Reworking a nanobody loop against the flagellar assembly factor FliW

The target is FliW from Nitrospinota, a flagellar assembly factor of a family known for binding flagellin; the chain used here may be one domain of it. The binder is a nanobody of 120 residues. Numbers run sequentially along each chain, so the nanobody's follow no antibody scheme.

Target sequence: MRVDTSRFGTLEISEKEIIRFPEGLYGFEKETEFTLLPFNPNVESPMEWMQSLKSSHLAFVITDPFLYLPDYKLKLSEEDKKIVELSSEDHFLTRAIVTIPENYAEMTANLIAPLIINKEKAIAKQFVLTNMDYDTRHYLLPEEMRNAPASVH

Starting nanobody: QVQLQESGGGLVQAGGSLRLSCAASGSTSSIYAMGWYRQAPGKEREFVAGIDTDGIPSYADSVKGRFTISRDNDTVYLQMNSLKPEDTAVYYCAATRNRGVVGVALADYWGQGTQVTVSS

Predicted starting complex, target first:
Amino acid sequence: MRVDTSRFGTLEISEKEIIRFPEGLYGFEKETEFTLLPFNPNVESPMEWMQSLKSSHLAFVITDPFLYLPDYKLKLSEEDKKIVELSSEDHFLTRAIVTIPENYAEMTANLIAPLIINKEKAIAKQFVLTNMDYDTRHYLLPEEMRNAPASVH
Amino acid sequence: QVQLQESGGGLVQAGGSLRLSCAASGSTSSIYAMGWYRQAPGKEREFVAGIDTDGIPSYADSVKGRFTISRDNDTVYLQMNSLKPEDTAVYYCAATRNRGVVGVALADYWGQGTQVTVSS
């Protein structure tokens, strides 16, 4: 199918590329269909665009938080698995919405409310973790990498 | 600390035109995108148009073909043509520093608002 987007032009996407969020996202509960695009089509990146299929002007940058924070903790309850229709043979992806300021080294992710995507069924939900000390803007890079070098000597 | 100041609102007959302006001041170098939301009485605030630092515009479906957003440095303009009574609302300028969204989908800063009234 063809979908117009304000930033990425007209996309041709297949049914297999549609990710469904039956409950939408927090603050965007009516946005129930998305697709993933490379962050930069010319360069491999852990970042991806999550483009709304209902709203041409709406897209978010997401990433796999485990790539930056190997100690990130996530445990799905049996109720959580049912919401994304996760059977014992299914796999899931973990993603977090990223905030990117002008200094990219200061990028943050929403670690308290990750996206869980059933890889086989393409059904997803944003979950709020209830027993973790995470926040909505957790730095992805260590402090030493966020401190920009002083100007040239 | 960004301050947004709207101007150009007013009363116009249906089919008419208005041009809104929003000037940003303060720490403006970090602004990635600017745009407009509107709120009619008894309705939720809704996205109207946005434009990023690359000049890429975005529009709500209800205004496509009638409204044009443009940017000159730290000032954005909304040219509103073929106005309808349903365009009556308070129009808010919005801005964001977040490069991880398209346009002003998540705004960090808001103006005070300017009234646009379209009479039938």
């Amino acid at each position: 199918m063809r979908v117009d987007t304000s930033r990425f032009g007209t996309l041709e996407i297949s049914e297999k590329e549609i990710i469904r969020f039956p409950e939408g996202l927090y603050g965007f509960e009516k946005e129930t269909e998305f697709t993933l695009l490379p962050f930069n089509p010319n360069v491999e990146s852990p970042m991806e665009w999550m483009q709304s299929l209902k709203s041409s002007h709406l897209a978010f940058v997401i990433t796999d938080p485990f790539l930056y924070l190997p100690d990130y903790k996530l445990k799905l309850s049996e109720e959580d698995k049912k919401i994304v229709e996760l059977s014992s043979e299914d796999h899931f992806l973990t993603r977090a919405i990223v905030t990117i300021p002008e200094n990219y080294a200061e990028m943050t992710a929403n670690l308290i409310a990750p996206l869980i995507i059933n890889k086989e069924k393409a059904i997803a939900k944003q979950f709020v973790l209830t027993n973790m000390d995470y926040d909505t803007r957790h730095y992805l890079l260590p402090e030493e990498m966020r401190n920009a070098p002083a100007s040239v000597h | 600390q960004v301050q947004l100041q709207e101007s150009g609102g007013g009363l116009v007959q249906a089919g008419g035109s208005l041009r809104l302006s929003c000037a940003a001041s303060g720490s403006t170098s970090s602004i990635y995108a600017m745009g407009w939301y509107r709120q009619a009485p008894g309705k939720e605030r809704e996205f109207v148009a946005g434009i990023d630092t690359d000049g890429i515009p975005s529009y709500a479906d209800s205004v496509k073909g009638r409204f044009t957003i443009s940017r000159d440095n730290d000032t954005v303009y909304l040219q509103m043509n073929s106005l309808k009574p349903e365009d009556t609302a308070v129009y808010y300028c919005a801005a964001t520093r977040n490069r991880g969204v398209v346009g002003v989908a998540l705004a960090d800063y808001w103006g005070q608002g300017t009234q646009v009234t379209v009479s039938s």

The site on FliW combines strand residues (W49, L58, A59, F60, V61, I97, V98, T99) with loop residues (S6, R7, F28, K30, S56, H57, I100, P101, E102, R137). It is largely greasy, with charge at its edges. All structures and outcomes below are computed, drawn from a model's own judgement of the interface, and none is measured.

In the starting design, CDR3 does most of the work. N98 rests on target T99 and its side chain H-bonds to the backbone of target I100. R99, G100 and V102 make backbone-to-backbone H-bonds with target I100, V61 and A59, while L106 sits against target F28 and F60. Outside CDR3, Y32 in CDR1 H-bonds to target R7, and framework F47 lies against target H57. This design is the first baseline.

The first design carries three mutations: Y to R at position 32, D to E at position 52 and I to M at position 56. Y32 holds the H-bond to target R7; the two CDR2 residues, D52 and I56, have no steady partner. The design scores far below the baseline, which stays. The model no longer settles on a placement for the nanobody. R at position 32 would set one positive charge near another, target R7, which may contribute, but the three mutations can't be separated.

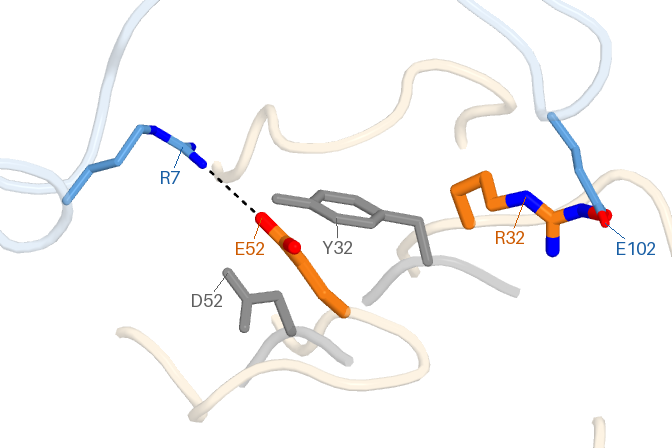
Close-up of Y to R at position 32 and D to E at position 52, with the old side chains gray, the new ones orange, and target R7 and E102 blue. Each close-up shows one of several predicted models, with close polar atoms joined by dashes; the text follows the consensus of the predictions, so the two can differ.

Next come A to Y at position 105 and D to A at position 108, both in CDR3. A105 lightly touches target F28 and L58, and D108 sits near target R137. The predicted effect is strongly negative, and the baseline is kept. Again no reliable placement emerges. Removing the negative charge near R137 may hurt, though the much larger side chain at 105 could equally be to blame.

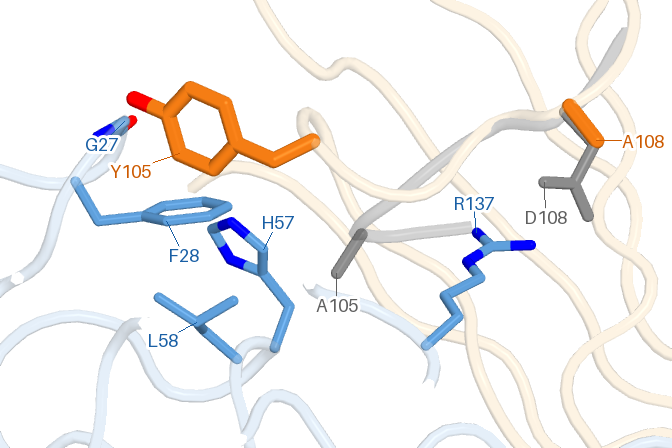
Close-up of A to Y at position 105 and D to A at position 108, laid onto the earlier design's pose, with target G27, F28, H57, L58 and R137.

A single mutation follows, R to E at position 97, near the start of CDR3. R97 makes only slight contact with target I100, P101 and E102. This design scores above the baseline and replaces it, so E97 is carried forward. The new side chain has the same light contacts as the old one. They don't explain the gain, especially as E brings a negative charge towards target E102.

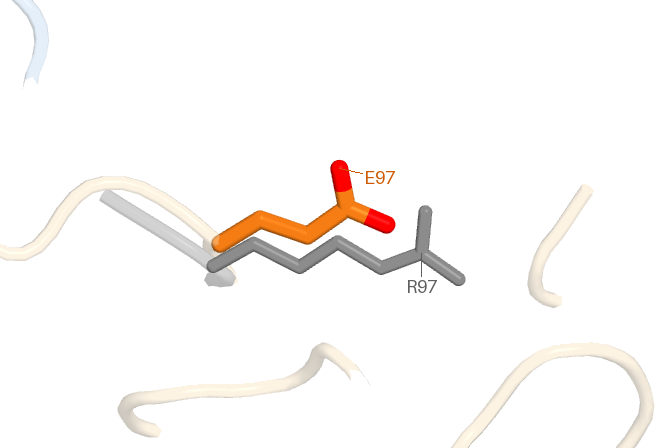
Close-up of R to E at position 97, where no target residue is close enough to be drawn.

The next design pairs S to G at position 29 with R to N at position 99. S29, in CDR1, grazes target E102. R99 lies against target I100, P101 and E102 and also has its backbone H-bond to I100. The design falls far below the baseline, which stands, and its placement is lost. N is smaller than R and probably covers less of this surface, but the S29 mutation came along with it.

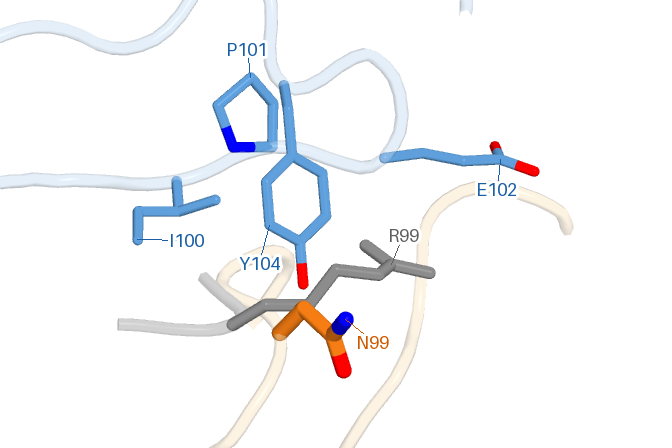
Close-up of R to N at position 99, laid onto the earlier design's pose, with target I100, P101, E102 and Y104.

Three mutations then go in together: S to H at position 29, G to V at position 100 and V to K at position 102. S29 still only grazes E102. G100 has a backbone H-bond with target V61, and V102 sits among target R7, W49, H57 and A59, with a backbone H-bond to A59. The predicted effect is strongly negative and the baseline holds. There is no dependable pose to read. K would bring a positive charge close to target R7, a likely problem, though not one this design isolates.

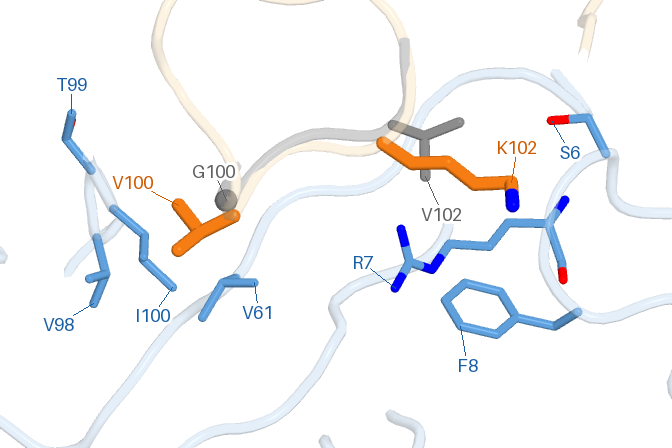
Close-up of V to K at position 102 and G to V at position 100, laid onto the earlier design's pose, with target S6, R7, F8, V61, V98, T99 and I100.

Position 100 changes again, G to L, together with D to Q at position 108. G100 has its backbone H-bond with target V61, and D108 now forms a salt bridge with target R137. The design scores far below the baseline, which remains, and the model is unsure where the nanobody sits. Q has no charge and can't keep the salt bridge, which may be part of the loss; the larger residue at 100 may be the rest.

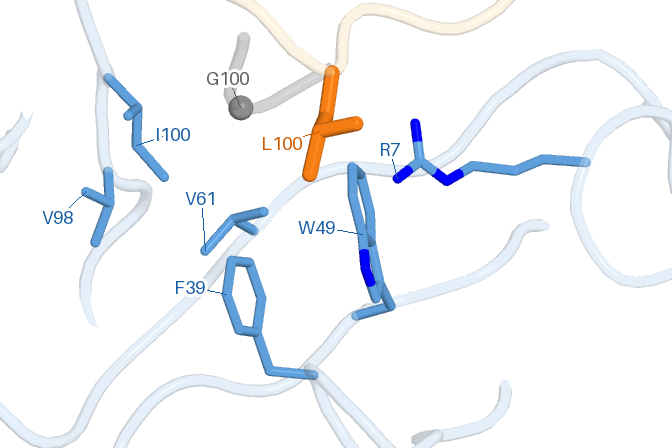
Close-up of G to L at position 100, laid onto the earlier design's pose, with target R7, F39, W49, V61, V98 and I100.

Now position 100 is tested alone, G to W, with the same backbone H-bond to target V61 at stake. The predicted effect is strongly negative, and the baseline is unchanged. The placement dissolves here too, and this time a single mutation accounts for it. G has no side chain, so the likeliest reason is that there is no room for a large one this close to the target.

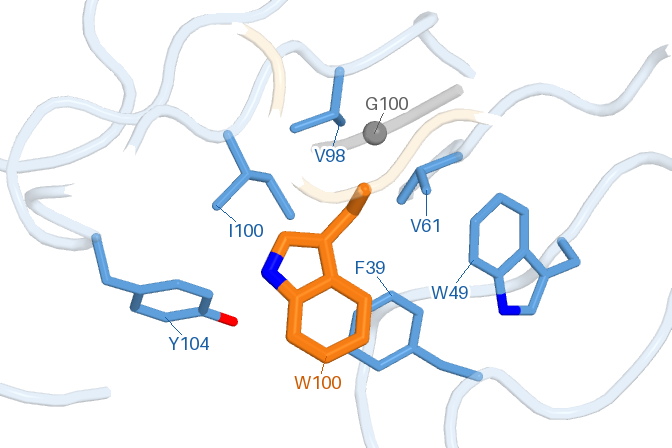
Close-up of G to W at position 100, with target F39, W49, V61, V98, I100 and Y104.

The following design combines R to H at position 99 with V to T at position 102. R99 covers target I100, P101 and E102; V102 rests on target R7, W49, H57 and A59. Both also have backbone H-bonds, to I100 and A59 respectively. This design scores above the baseline and becomes the new one, carrying H99 and T102 forward. H99 keeps its backbone bond and touches target I100, P101 and Y104. T102 keeps its own and adds side-chain H-bonds to the backbone of H57 and A59. Elsewhere in the loop, V101 now meets target F60, A105 meets F28, and G103 gains a backbone H-bond with H57. T is about the size of V but polar, which probably helps, although the two mutations share the credit.

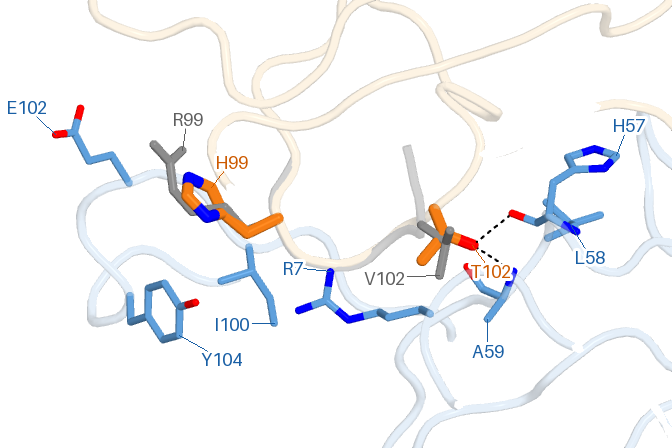
Close-up of V to T at position 102 and R to H at position 99, with target R7, H57, L58, A59, I100, E102 and Y104.

Attention shifts to S to T at position 30 in CDR1 and S to L at position 58 in CDR2. S30 grazes target E102, and S58 rests on target H57. The design scores below the baseline, a clear but not drastic drop, and is not adopted. T30 touches E102 as lightly as before, while L58 leaves H57 for target S6. A greasy side chain against a polar serine is a poor match, which may explain the drop.

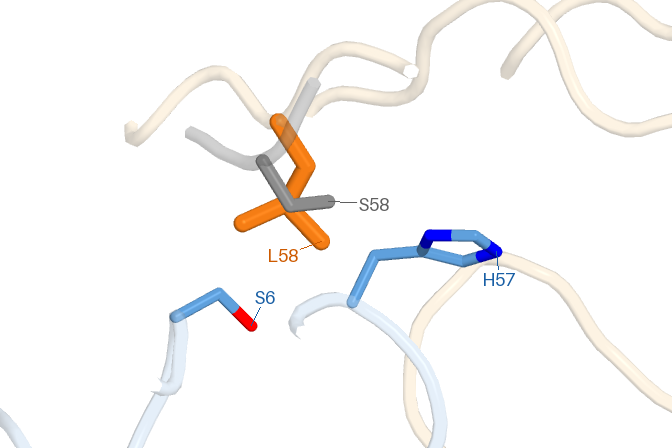
Close-up of S to L at position 58, with target S6 and H57.

Position 58 is then changed by itself, S to D, starting from the same contact with target H57. The predicted effect is strongly negative, so S58 stays in the baseline. D58 still reaches H57 and also touches S6, but the backbone H-bond between G103 and H57 disappears. That loss probably matters more than the extra contact.

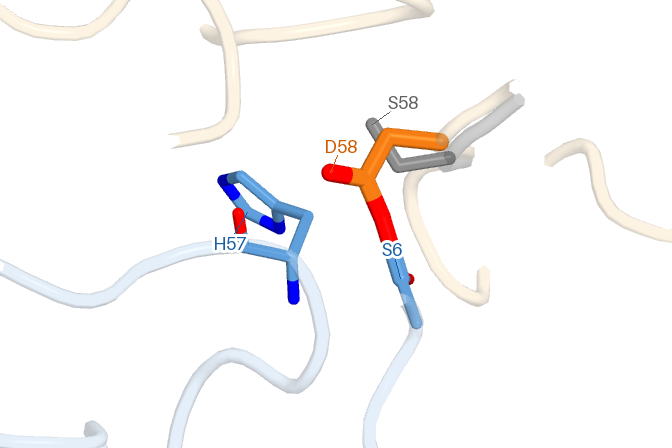
Close-up of S to D at position 58, with target S6 and H57.

Another CDR3 pair follows: G to E at position 100 and V to L at position 101. G100 has its backbone H-bond with target V61, and V101 lies on target F60. The design scores far below the baseline, which carries on, and no trustworthy pose remains. E adds both bulk and charge beside the greasy V61, a plausible cause, though the L mutation isn't ruled out.

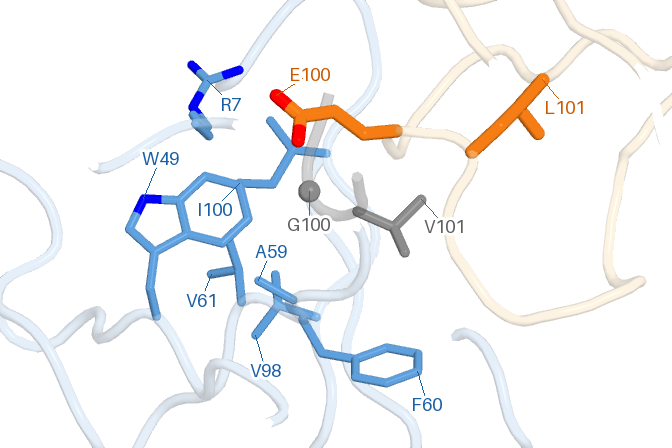
Close-up of G to E at position 100 and V to L at position 101, laid onto the earlier design's pose, with target R7, W49, A59, F60, V61, V98 and I100.

N to T at position 98 is tested alone. N98 rests on target T99 and its side chain H-bonds to the backbone of I100. The predicted effect is strongly negative, and N98 is retained. The model finds no stable arrangement. T is polar too, but shorter, and perhaps can't replace that H-bond.

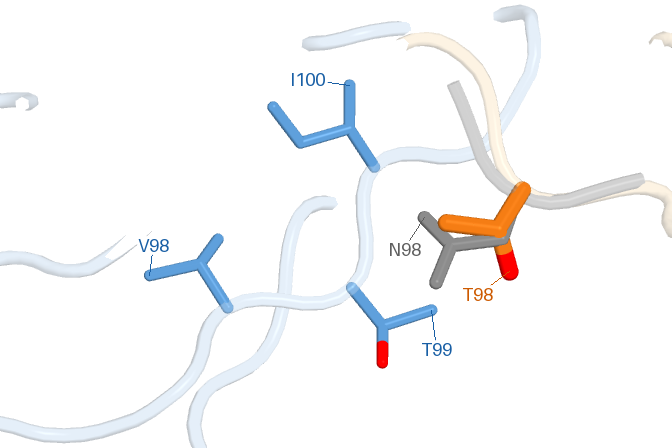
Close-up of N to T at position 98, laid onto the earlier design's pose, with target V98, T99 and I100.

Three mutations come next: S to A at position 58, H to R at position 99, restoring the starting residue, and V to A at position 101. S58 sits on target H57, H99 on I100, P101 and Y104, and V101 on F60. The design scores above the baseline and takes its place, with A58, R99 and A101 carried forward. A58 keeps its contact with H57. R99 keeps its backbone H-bond and now lies against I100 and E102, where opposite charges may help. A101 touches W49, A59 and F60 only lightly, while A105 now reaches F60 as well. Which mutation matters most is unknown.

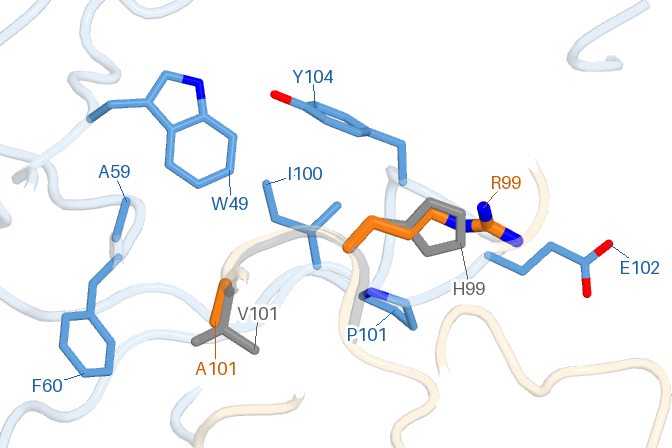
Close-up of H to R at position 99 and V to A at position 101, with target W49, A59, F60, I100, P101, E102 and Y104.

Two aromatic residues are then introduced, R to Y at position 99 and A to W at position 105. R99 contacts target I100 and E102, and A105 fits against F28 and F60. The design scores far below the baseline, which is kept, and its pose can't be relied on. Y gives up the positive charge near E102, a possible factor, but W at 105 is an equally good suspect.

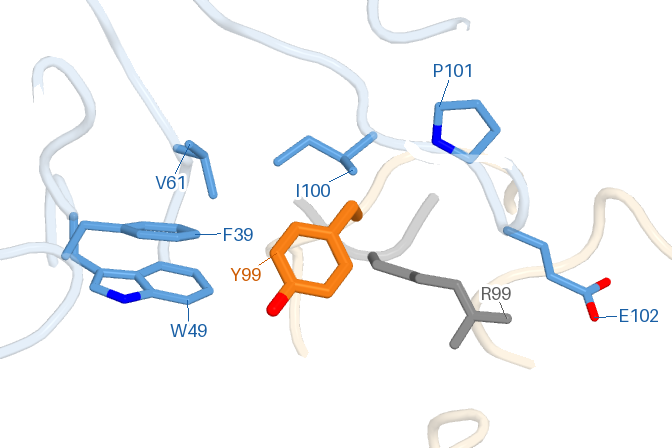
Close-up of R to Y at position 99, with target F39, W49, V61, I100, P101 and E102.

S to R at position 30 is joined by A to F at position 105. S30 grazes target E102, and A105 again sits on F28 and F60. The predicted effect is strongly negative, and neither mutation is adopted. R30 finds no steady partner. F105 touches F28, F60 and also L58, yet G103 loses its backbone H-bond with H57. The larger ring may disturb the loop, so that more greasy contact doesn't pay.

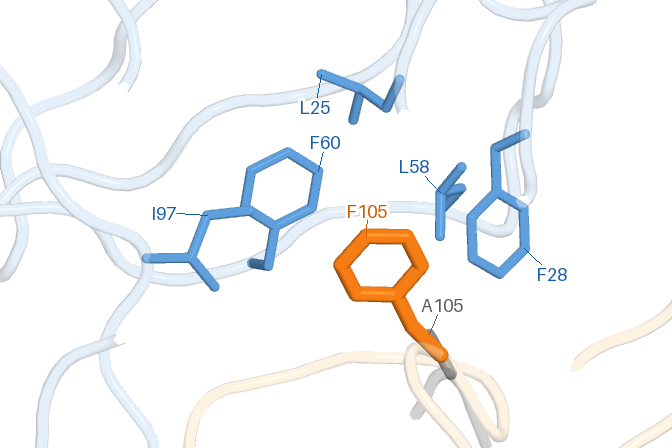
Close-up of A to F at position 105, with target L25, F28, L58, F60 and I97.

The best design overall is therefore the one with A58, R99 and A101, built on E97 and T102. It is predicted to be far better than the starting nanobody, from which it differs at positions 58, 97, 101 and 102.

Final nanobody: QVQLQESGGGLVQAGGSLRLSCAASGSTSSIYAMGWYRQAPGKEREFVAGIDTDGIPAYADSVKGRFTISRDNDTVYLQMNSLKPEDTAVYYCAATENRGATGVALADYWGQGTQVTVSS

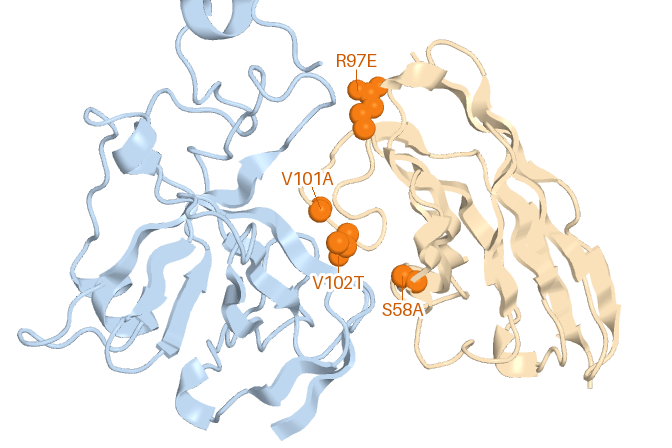
The whole final complex, with the target pale blue, the nanobody pale orange, and the side chains that differ from the start shown as orange spheres.

What this target wants, as far as the predictions go, is a close-fitting CDR3 that keeps its backbone H-bonds to target A59, V61, H57 and I100. The firmest lessons come from single mutations. They favor N at position 98, G at position 100 and E rather than R at position 97, and they disfavor D at position 58. V, L and E at position 100 fail too, though always in company. At position 102 the predictions favor a small polar T among target R7, W49, H57 and A59, and K there looks risky. Position 99 accepts R or H over I100, while N and Y appear only in failed pairs. Small residues look best at 58, facing H57, and at 105, facing F28 and F60, where Y, W and F all fail alongside other mutations. D at position 108 is worth keeping for its salt bridge with R137, since both designs that remove it fail, again with a second mutation present. F47 and L106 keep their greasy contacts throughout the accepted designs and are never varied. The main thing to avoid is bulk where the loop already lies close to the target.